# Redesigning a minibinder for a DUF3231 family protein

A lone tyrosine provides the only aromatic ring in this helical site, which is otherwise rich in lysines, leucines and valines. The target is a DUF3231 family protein from Eubacteriales, and the binder has 72 residues, forming two helices joined by a loop. All structures and binding effects described here are computed predictions, not measurements.

Target sequence: MKLLEKLEQIGDLGQSKRDLQTELNVFEAGHLWNLLTSRYDVIEVTQVLRNFANDPDLKLVLNQGLKTLKQQVTELEDFISQYGLPLPKRPPASSESTIKVEVITDEYIYRRVLSGIQSFIPVHGLAMVQTTSAKLRQRFLTFLIKELKMYDKFLVYGQLKGWVMEPPAYRV

Starting binder: MKDELLKILEKQYDKAYDKYEKALDKYYERKDSSGDSDNDEELEELDEEVDEAFEEIMFLMKMIYKVKKELK

Predicted complex (target, then binder):
């Protein structure tokens, strides 16, 4: 355990739940809600797309992303409950689709997921800079770093498969 | 030499893939049975095992691709 993390835990000792709630502004509550509901949506979409994946490598990368997202959902739900906020309703469990769509190739799946990660990164950046609570700001920083690392790995995977639209080299 | 190197790497990839799948299955089985316990050391060990196997697979995929494209 880092010394800084331990000092932050000590700083929270003696605070009531009401005191923590009064330190949460409307923007911070909104970011918690948005980050959680957005993850519900990403999980649902990713599970649907996974049903169409044929490449074992793609399935594996999607499964790892889903594991991470589900862990982060649990963390966000815990935060929301700790601050005394209501939880949004979870979406229904995903169901199997029997619709066969020829356009849903492994490359299509890759591009949709890559685009989703690219769009989600700035959402975390905004949440972090609009948060003054040290505890929330550190959590949002951790999520942002995780998103950036996931993007880098997913981009490398796409480059290995030849699915990234690479610009030409300047002096090839 | 290229064919021999690829065979070695692909064999290691298959082993890492199998390790990942087994660890992931155990992780979800443990997660489902333990509920939301914060102090489940076994679940955290499984979580690390899954992540480590994933990193090994990503490394092996990169090596296989490099061998196919850069060695002729």
């Amino acid at each position: 355990m880092k010394l800084l993390e331990k000092l932050e835990q000590i700083g929270d000792l003696g605070q009531s739940k009401r005191d923590l709630q009064t330190e949460l502004n409307v923007f911070e509550a909104g970011h918690l809600w948005n980050l959680l509901t957005s993850r519900y949506d990403v999980i649902e979409v990713t599970q649907v797309l996974r049903n169409f994946a044929n490449d074992p490598d793609l399935k594996l990368v999607l499964n790892q992303g889903l594991k991470t997202l589900k862990q982060q959902v649990t963390e966000l739900e815990d935060f929301i409950s700790q601050y005394g906020l209501p939880l949004p309703k979870r979406p229904p469990a995903s169901s199997e689709s029997t619709i066969k769509v020829e356009v849903i190739t492994d490359e299509y799946i890759y591009r949709r997921v890559l685009s989703g990660i690219q769009s989600f990164i700035p959402v975390h950046g905004l949440a972090m800079v609009q948060t003054t609570s040290a505890k929330l700001r550190q959590r949002f920083l951790t999520f942002l770093i995780k998103e950036l690392k996931m993007y880098d790995k997913f981009l490398v995977y796409g480059q290995l498969k030849g699915w990234v639209m690479e610009p030409p080299a300047y002096r090839v | 030499m290229k064919d021999e190197l690829l065979k070695i790497l692909e064999k290691q990839y298959d082993k890492a893939y199998d390790k990942y799948e087994k660890a992931l299955d155990k992780y979800y089985e443990r997660k489902d049975s333990s509920g939301d316990s914060d102090n489940d050391e076994e679940l955290e060990e499984l979580d690390e095992e899954v992540d480590e196997a994933f990193e090994e697979i990503m490394f092996l995929m990169k090596m296989i691709y490099k061998v196919k494209k850069e060695l002729k």

Each round changes the parent, meaning the best binder so far, and is judged against it.

## Round 1: Tyr13Gly, Tyr20Glu and Lys62Val

What happens when two tyrosines on the binder's first helix give way to glycine and glutamate, and a second-helix lysine to valine?

Result: The modelled interface deteriorates sharply. In the parent, Tyr13 hydrogen-bonds to target Asp57, Tyr20 lies against target Leu60 and hydrogen-bonds to Gln64, and Lys62 only grazes target Leu160. The variant cannot be placed reliably, so its contacts are unknown. Lost tyrosine contacts and glycine's low helix propensity are both plausible causes.

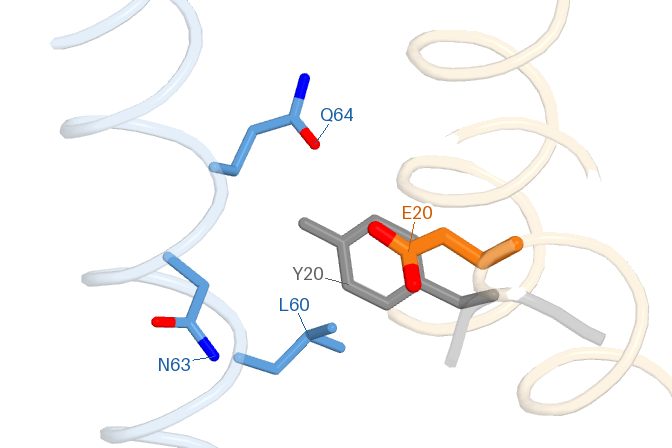
Tyr20Glu beside target Leu60, Asn63 and Gln64, with the old side chain gray, the new one orange and target residues blue. Here and below, any dashes link polar atoms that lie close in one sampled model; a bond that most other predictions lack is treated as absent in the text.

## Round 2: Tyr27Phe

Does the hydroxyl of this first-helix tyrosine matter?

Result: Without it the modelled interface deteriorates, and the starting design remains the parent. The ring still rests on target Lys67, but its hydrogen bond to target Gln71 disappears, as does one from binder Tyr17 to the backbone of target Pro56. These bonds may matter in this particular parent.

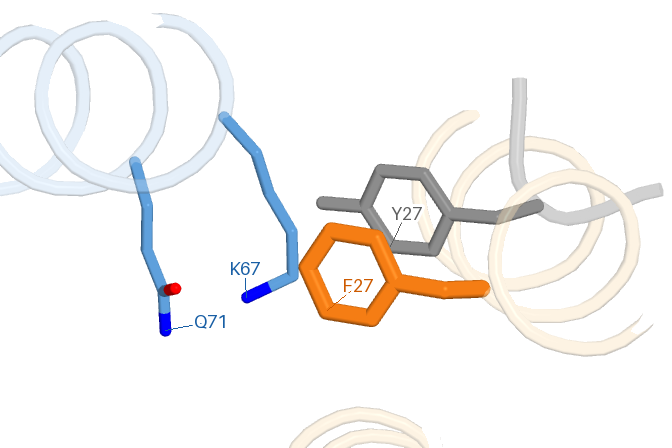
Tyr27Phe with target Lys67 and Gln71.

## Round 3: Tyr27Phe, Ile57Thr and Met61Leu

What if the same change comes with two more on the second helix?

Result: The modelled interface improves, and all three changes carry forward. Phe27 touches target Lys67 and Gln71, while Thr57 keeps isoleucine's contact with target Leu60. Leu61 retains methionine's contacts with target Asp57 and Tyr157 and adds Leu160, a natural nonpolar partner. Elsewhere, binder Lys31 gains a hydrogen bond to target Thr74, and binder Met58 reaches target Val61 and Tyr157. Since Tyr27Phe alone is unfavorable, the second-helix changes probably make the difference, though their shares cannot be separated.

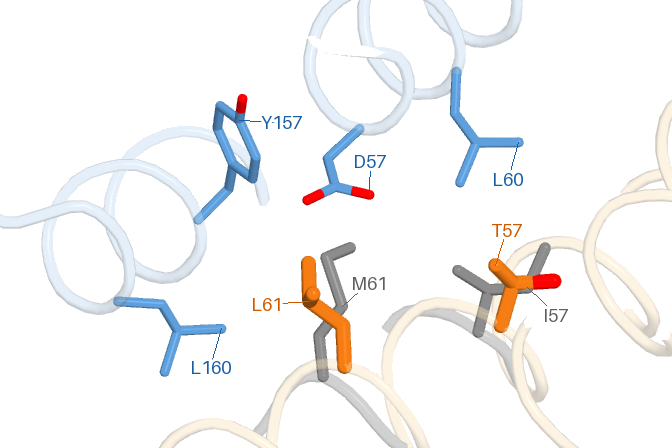
Met61Leu and Ile57Thr with target Asp57, Leu60, Tyr157 and Leu160.

## Round 4: Tyr20Trp, Phe27Ile and Asp47Leu

How does the binder fare with one ring enlarged, another removed and a second-helix acid made nonpolar?

Result: The modelled interface deteriorates greatly, so the parent stays. Trp20 still meets target Leu60, adds Asn63 and hydrogen-bonds to Gln64, but loses tyrosine's bond to the Gln64 backbone. Ile27 loses steady contact with the target. Leu47 touches target Lys67 and Gln71 but cannot replace aspartate's salt bridge to Lys67. Any of these losses could contribute.

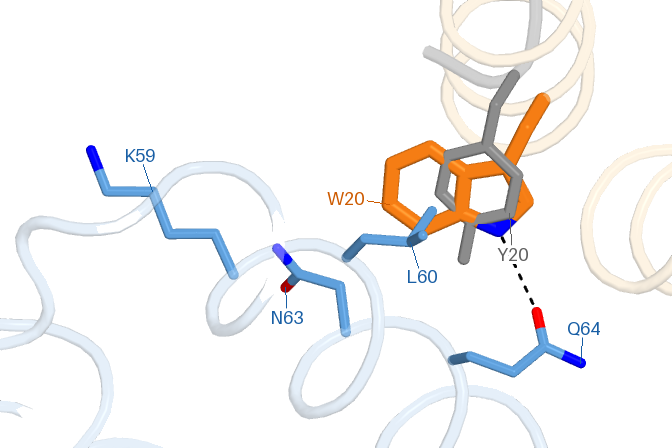
Tyr20Trp with target Lys59, Leu60, Asn63 and Gln64.

## Round 5: Asp38Ser

What does removing a negative charge from the binder's loop do?

Result: The modelled interface improves, and Ser38 is kept. Neither residue contacts the target steadily here, so direct contacts do not explain the gain. Binder Lys31 now leans on target Lys70, while binder Met58 loses its packing. In the starting model Asp38 lies near target Asp78, so reduced repulsion is one possibility.

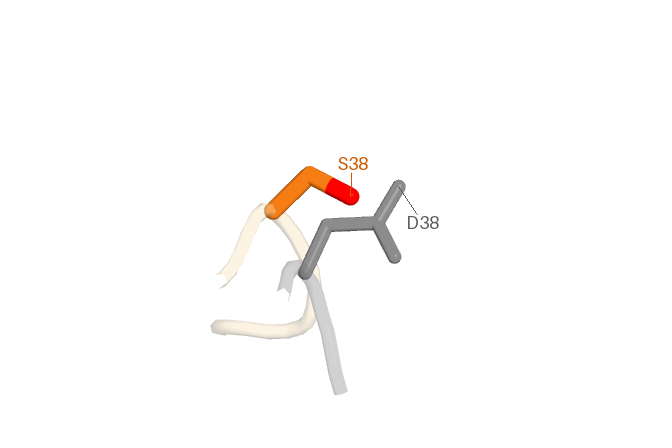
Asp38Ser, with no target residue near enough to be drawn.

## Round 6: Asp36Ala and Met58Phe

What comes of removing another loop acid while adding a ring to the second helix?

Result: Together they improve the modelled interface, giving a new parent. Where Met58 only brushes the target, Phe58 settles against target Val61, Lys153, Val156 and Tyr157. A broad, rigid ring plausibly suits this largely nonpolar patch, which includes the lysine's hydrocarbon stem. Asp36 has no steady contact, and Ala36 merely skims target Thr74 and Asp78. The contacts point to Phe58, but this round does not isolate it.

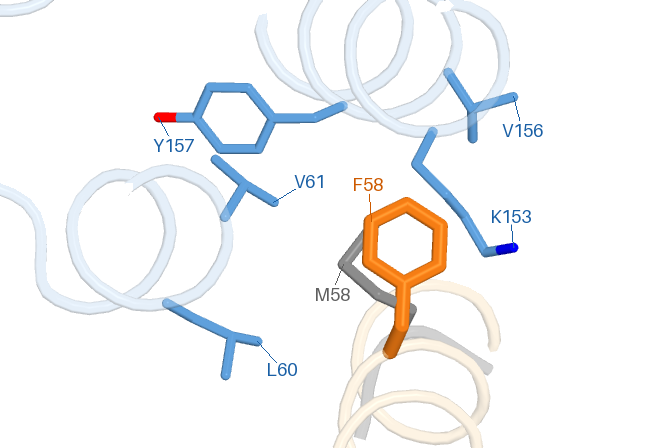
Met58Phe with target Leu60, Val61, Lys153, Val156 and Tyr157.

## Round 7: Ser37His

Does a histidine in the loop make a difference?

Result: The modelled interface is essentially unchanged, and Ser37 stays. Both side chains only graze target Thr74 and Asp78. A salt bridge from binder Asp51 to target Lys146 disappears without evident cost.

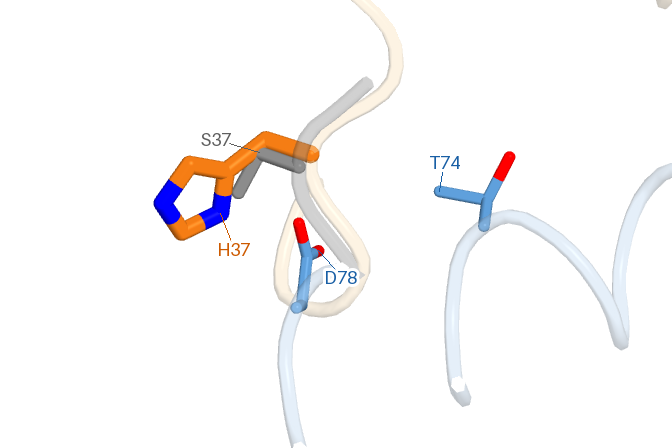
Ser37His with target Thr74 and Asp78.

## Round 8: Asp47Ser, Phe54Tyr and Phe58Val

What if the second helix loses an acid, gains a ring hydroxyl and trades another ring for valine?

Result: This combination makes the modelled interface deteriorate and is dropped. Ser47 exchanges the salt bridge for hydrogen bonds to target Lys67 and Gln71. Tyr54 keeps phenylalanine's contacts with target Leu60 and Gln64 but loses Val61 and Lys153. Val58 seems too short for the patch Phe58 covers. Reduced packing is a likely cause, though no single change can be blamed.

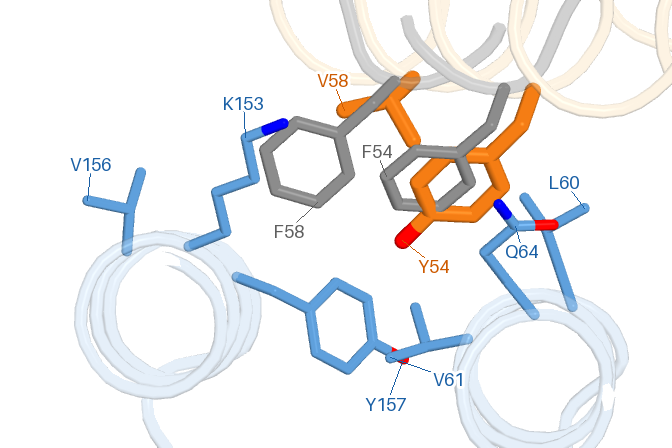
Phe54Tyr and Phe58Val with target Leu60, Val61, Gln64, Lys153, Val156 and Tyr157.

## Round 9: Phe58Arg

How does a long, positive side chain compare with the ring at binder position 58?

Result: With arginine the modelled interface deteriorates, so Phe58 stays. Arg58 loses the ring's contacts with target Val61, Val156 and Tyr157 and lies against the positive Lys153. Lost nonpolar contact, perhaps compounded by repulsion, would explain this.

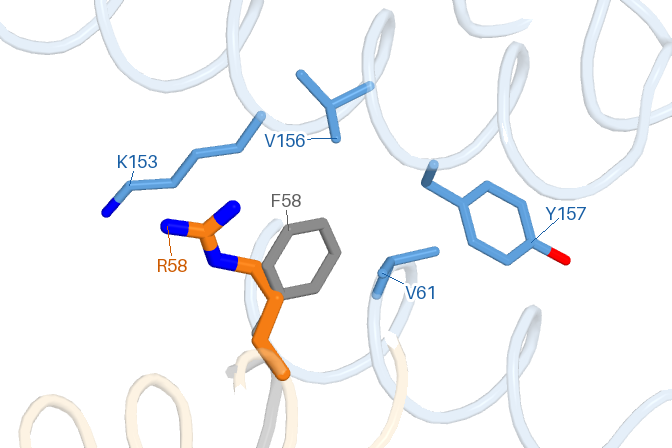
Phe58Arg with target Val61, Lys153, Val156 and Tyr157.

## Round 10: Leu24Phe, Leu43Val and Tyr65Phe

What follows from three nonpolar substitutions spread over both helices?

Result: The modelled interface deteriorates severely, and none is kept. Phe24 retains leucine's contact with target Asn63 but loses Lys67. Val43, like leucine, scarcely reaches target Gln71. Phe65 still lies against target Leu160 and Lys161, without the hydrogen bond to Lys161. Binder Tyr28 also loses a hydrogen bond to the backbone of target Lys67, and binder Lys31 its packing against target Lys70. The bulkier Phe24 may unsettle the first helix, but that is untested alone.

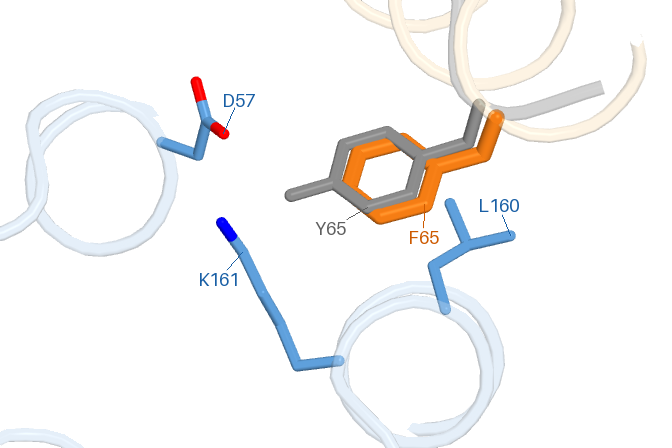
Tyr65Phe with target Asp57, Leu160 and Lys161.

## Round 11: Tyr20His, Phe58Asp and Leu61Trp

What about a smaller ring on the first helix, with an acid and a large ring on the second?

Result: The modelled interface deteriorates, leaving the parent in place. His20 loses the bond to the backbone of target Gln64. Asp58 forms a salt bridge with target Lys153 but gives up the ring's packing. Trp61 adds a hydrogen bond to target Asp57 and reaches Tyr157 and Lys161, while binder Tyr65 loses its hold on that lysine. Even a complementary charge may be a poor substitute for Phe58, although the accompanying changes cloud the comparison.

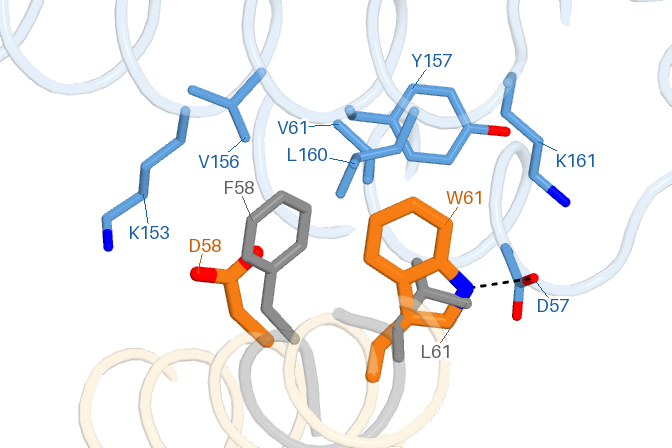
Leu61Trp and Phe58Asp with target Asp57, Val61, Lys153, Val156, Tyr157, Leu160 and Lys161.

## Round 12: Ser37Met

How does a flexible, nonpolar side chain fare in the loop?

Result: The modelled interface holds steady, and the change is not adopted. Like serine, methionine only skirts target Thr74 and Asp78, suggesting that this position contributes little.

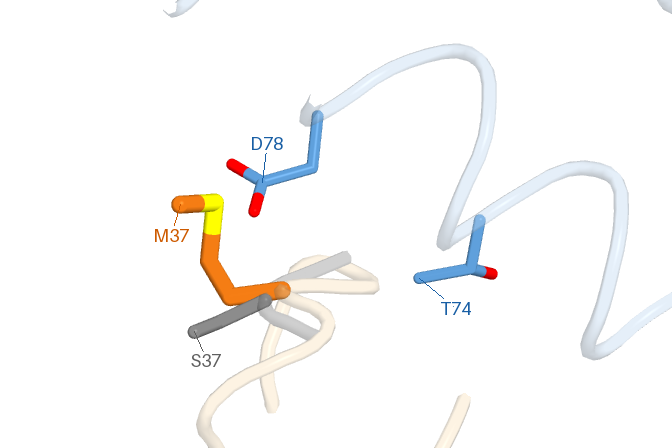
Ser37Met with target Thr74 and Asp78.

## Round 13: Phe27Tyr and Tyr65Asp

What if binder position 27 regains its hydroxyl while position 65 becomes acidic?

Result: The modelled interface comes out about even, so the parent stays. Tyr27 hydrogen-bonds to target Gln71 again, while binder Lys31 loses its own bond to that glutamine. Asp65 keeps contact with target Leu160 but loses Lys161. The changes may each be neutral, or they may cancel.

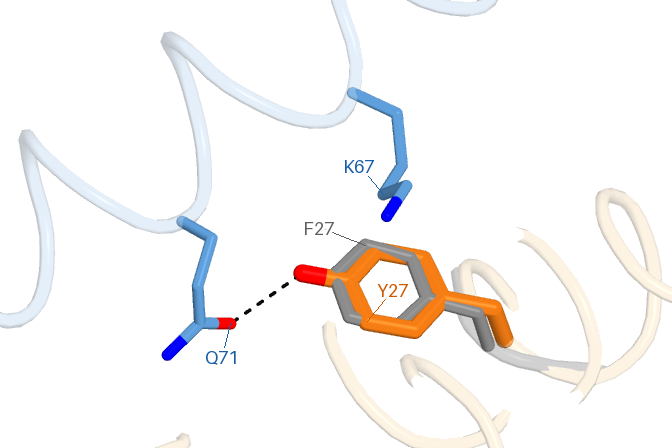
Phe27Tyr with target Lys67 and Gln71.

## Round 14: Tyr20His

What does histidine at binder position 20 do by itself?

Result: There is no clear shift in the modelled interface, and Tyr20 is retained. Histidine preserves contact with target Leu60 and a hydrogen bond to the Gln64 side chain, so the lost backbone bond appears dispensable. The setback in round 11 therefore more likely comes from its other changes.

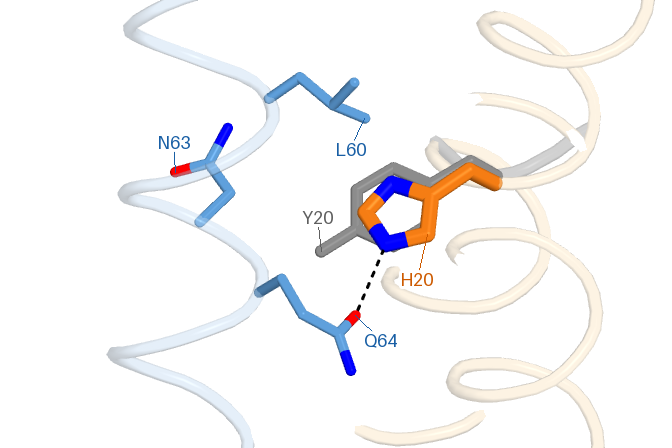
Tyr20His with target Leu60, Asn63 and Gln64.

## Round 15: Val50Thr and Glu55Asn

What happens when a valine and a glutamate on the second helix both become neutral, polar residues?

Result: The modelled interface stays level, and neither change is kept. Thr50 rests on target Lys67, as the similarly shaped valine does. Asn55 gives up the salt bridge to target Lys153, while the backbone of binder Asp47 gains a hydrogen bond to target Lys67. The bridge seems either minor or compensated.

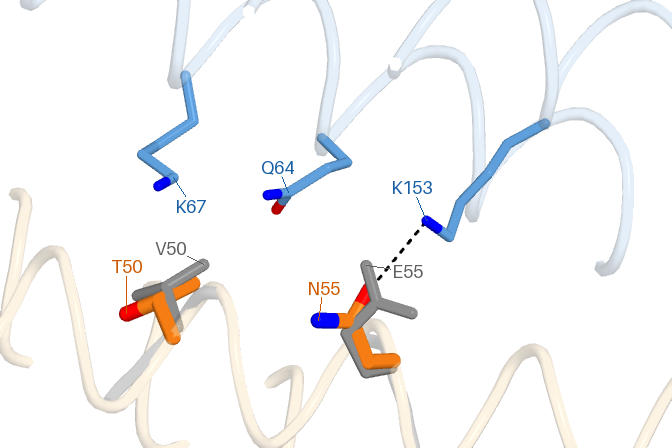
Val50Thr and Glu55Asn with target Gln64, Lys67 and Lys153.

## The final design

The best design is the one from round 6, carrying Tyr27Phe, Asp36Ala, Asp38Ser, Ile57Thr, Met58Phe and Met61Leu. Its modelled interface is greatly improved over the start and is predicted with confidence.

Final binder: MKDELLKILEKQYDKAYDKYEKALDKFYERKDSSGASSNDEELEELDEEVDEAFEETFFLLKMIYKVKKELK

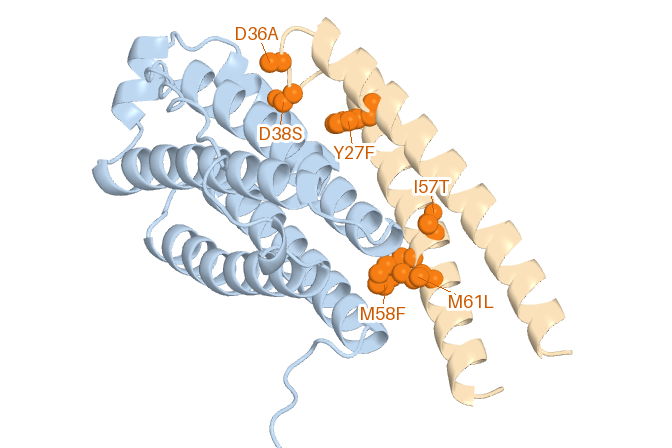
The final complex, with the target pale blue, the binder pale orange and side chains that differ from the start as orange spheres.

## What this target wants

The predictions favor nonpolar coverage of the target's leucines, valines and lone tyrosine. Binder Tyr17, Tyr20 and Phe54 gather around target Leu60, while binder Leu61 and Tyr65 cover target Leu160. The clearest preference is for phenylalanine at binder position 58, against target Val61, Val156 and Tyr157. Designs with a small or charged residue there fare worse.

Around target Lys67, the favored design combines packing from binder Leu24, Phe27, Tyr28 and Val50 with a salt bridge from Asp47. Keeping leucine at 24, a ring at 27 and an acid at 47 looks prudent, though that evidence comes from combined changes. Binder position 20 accepts tyrosine or histidine, both rings that hydrogen-bond to target Gln64, whereas designs that include glutamate or tryptophan there fare far worse.

Finally, the predictions favor a less acidic binder loop near target Glu75 and Asp78, where binder Ser38 hydrogen-bonds to Asp78 in the final model. Binder positions 37, 50 and 55 tolerate the substitutions tried, with no predicted gain.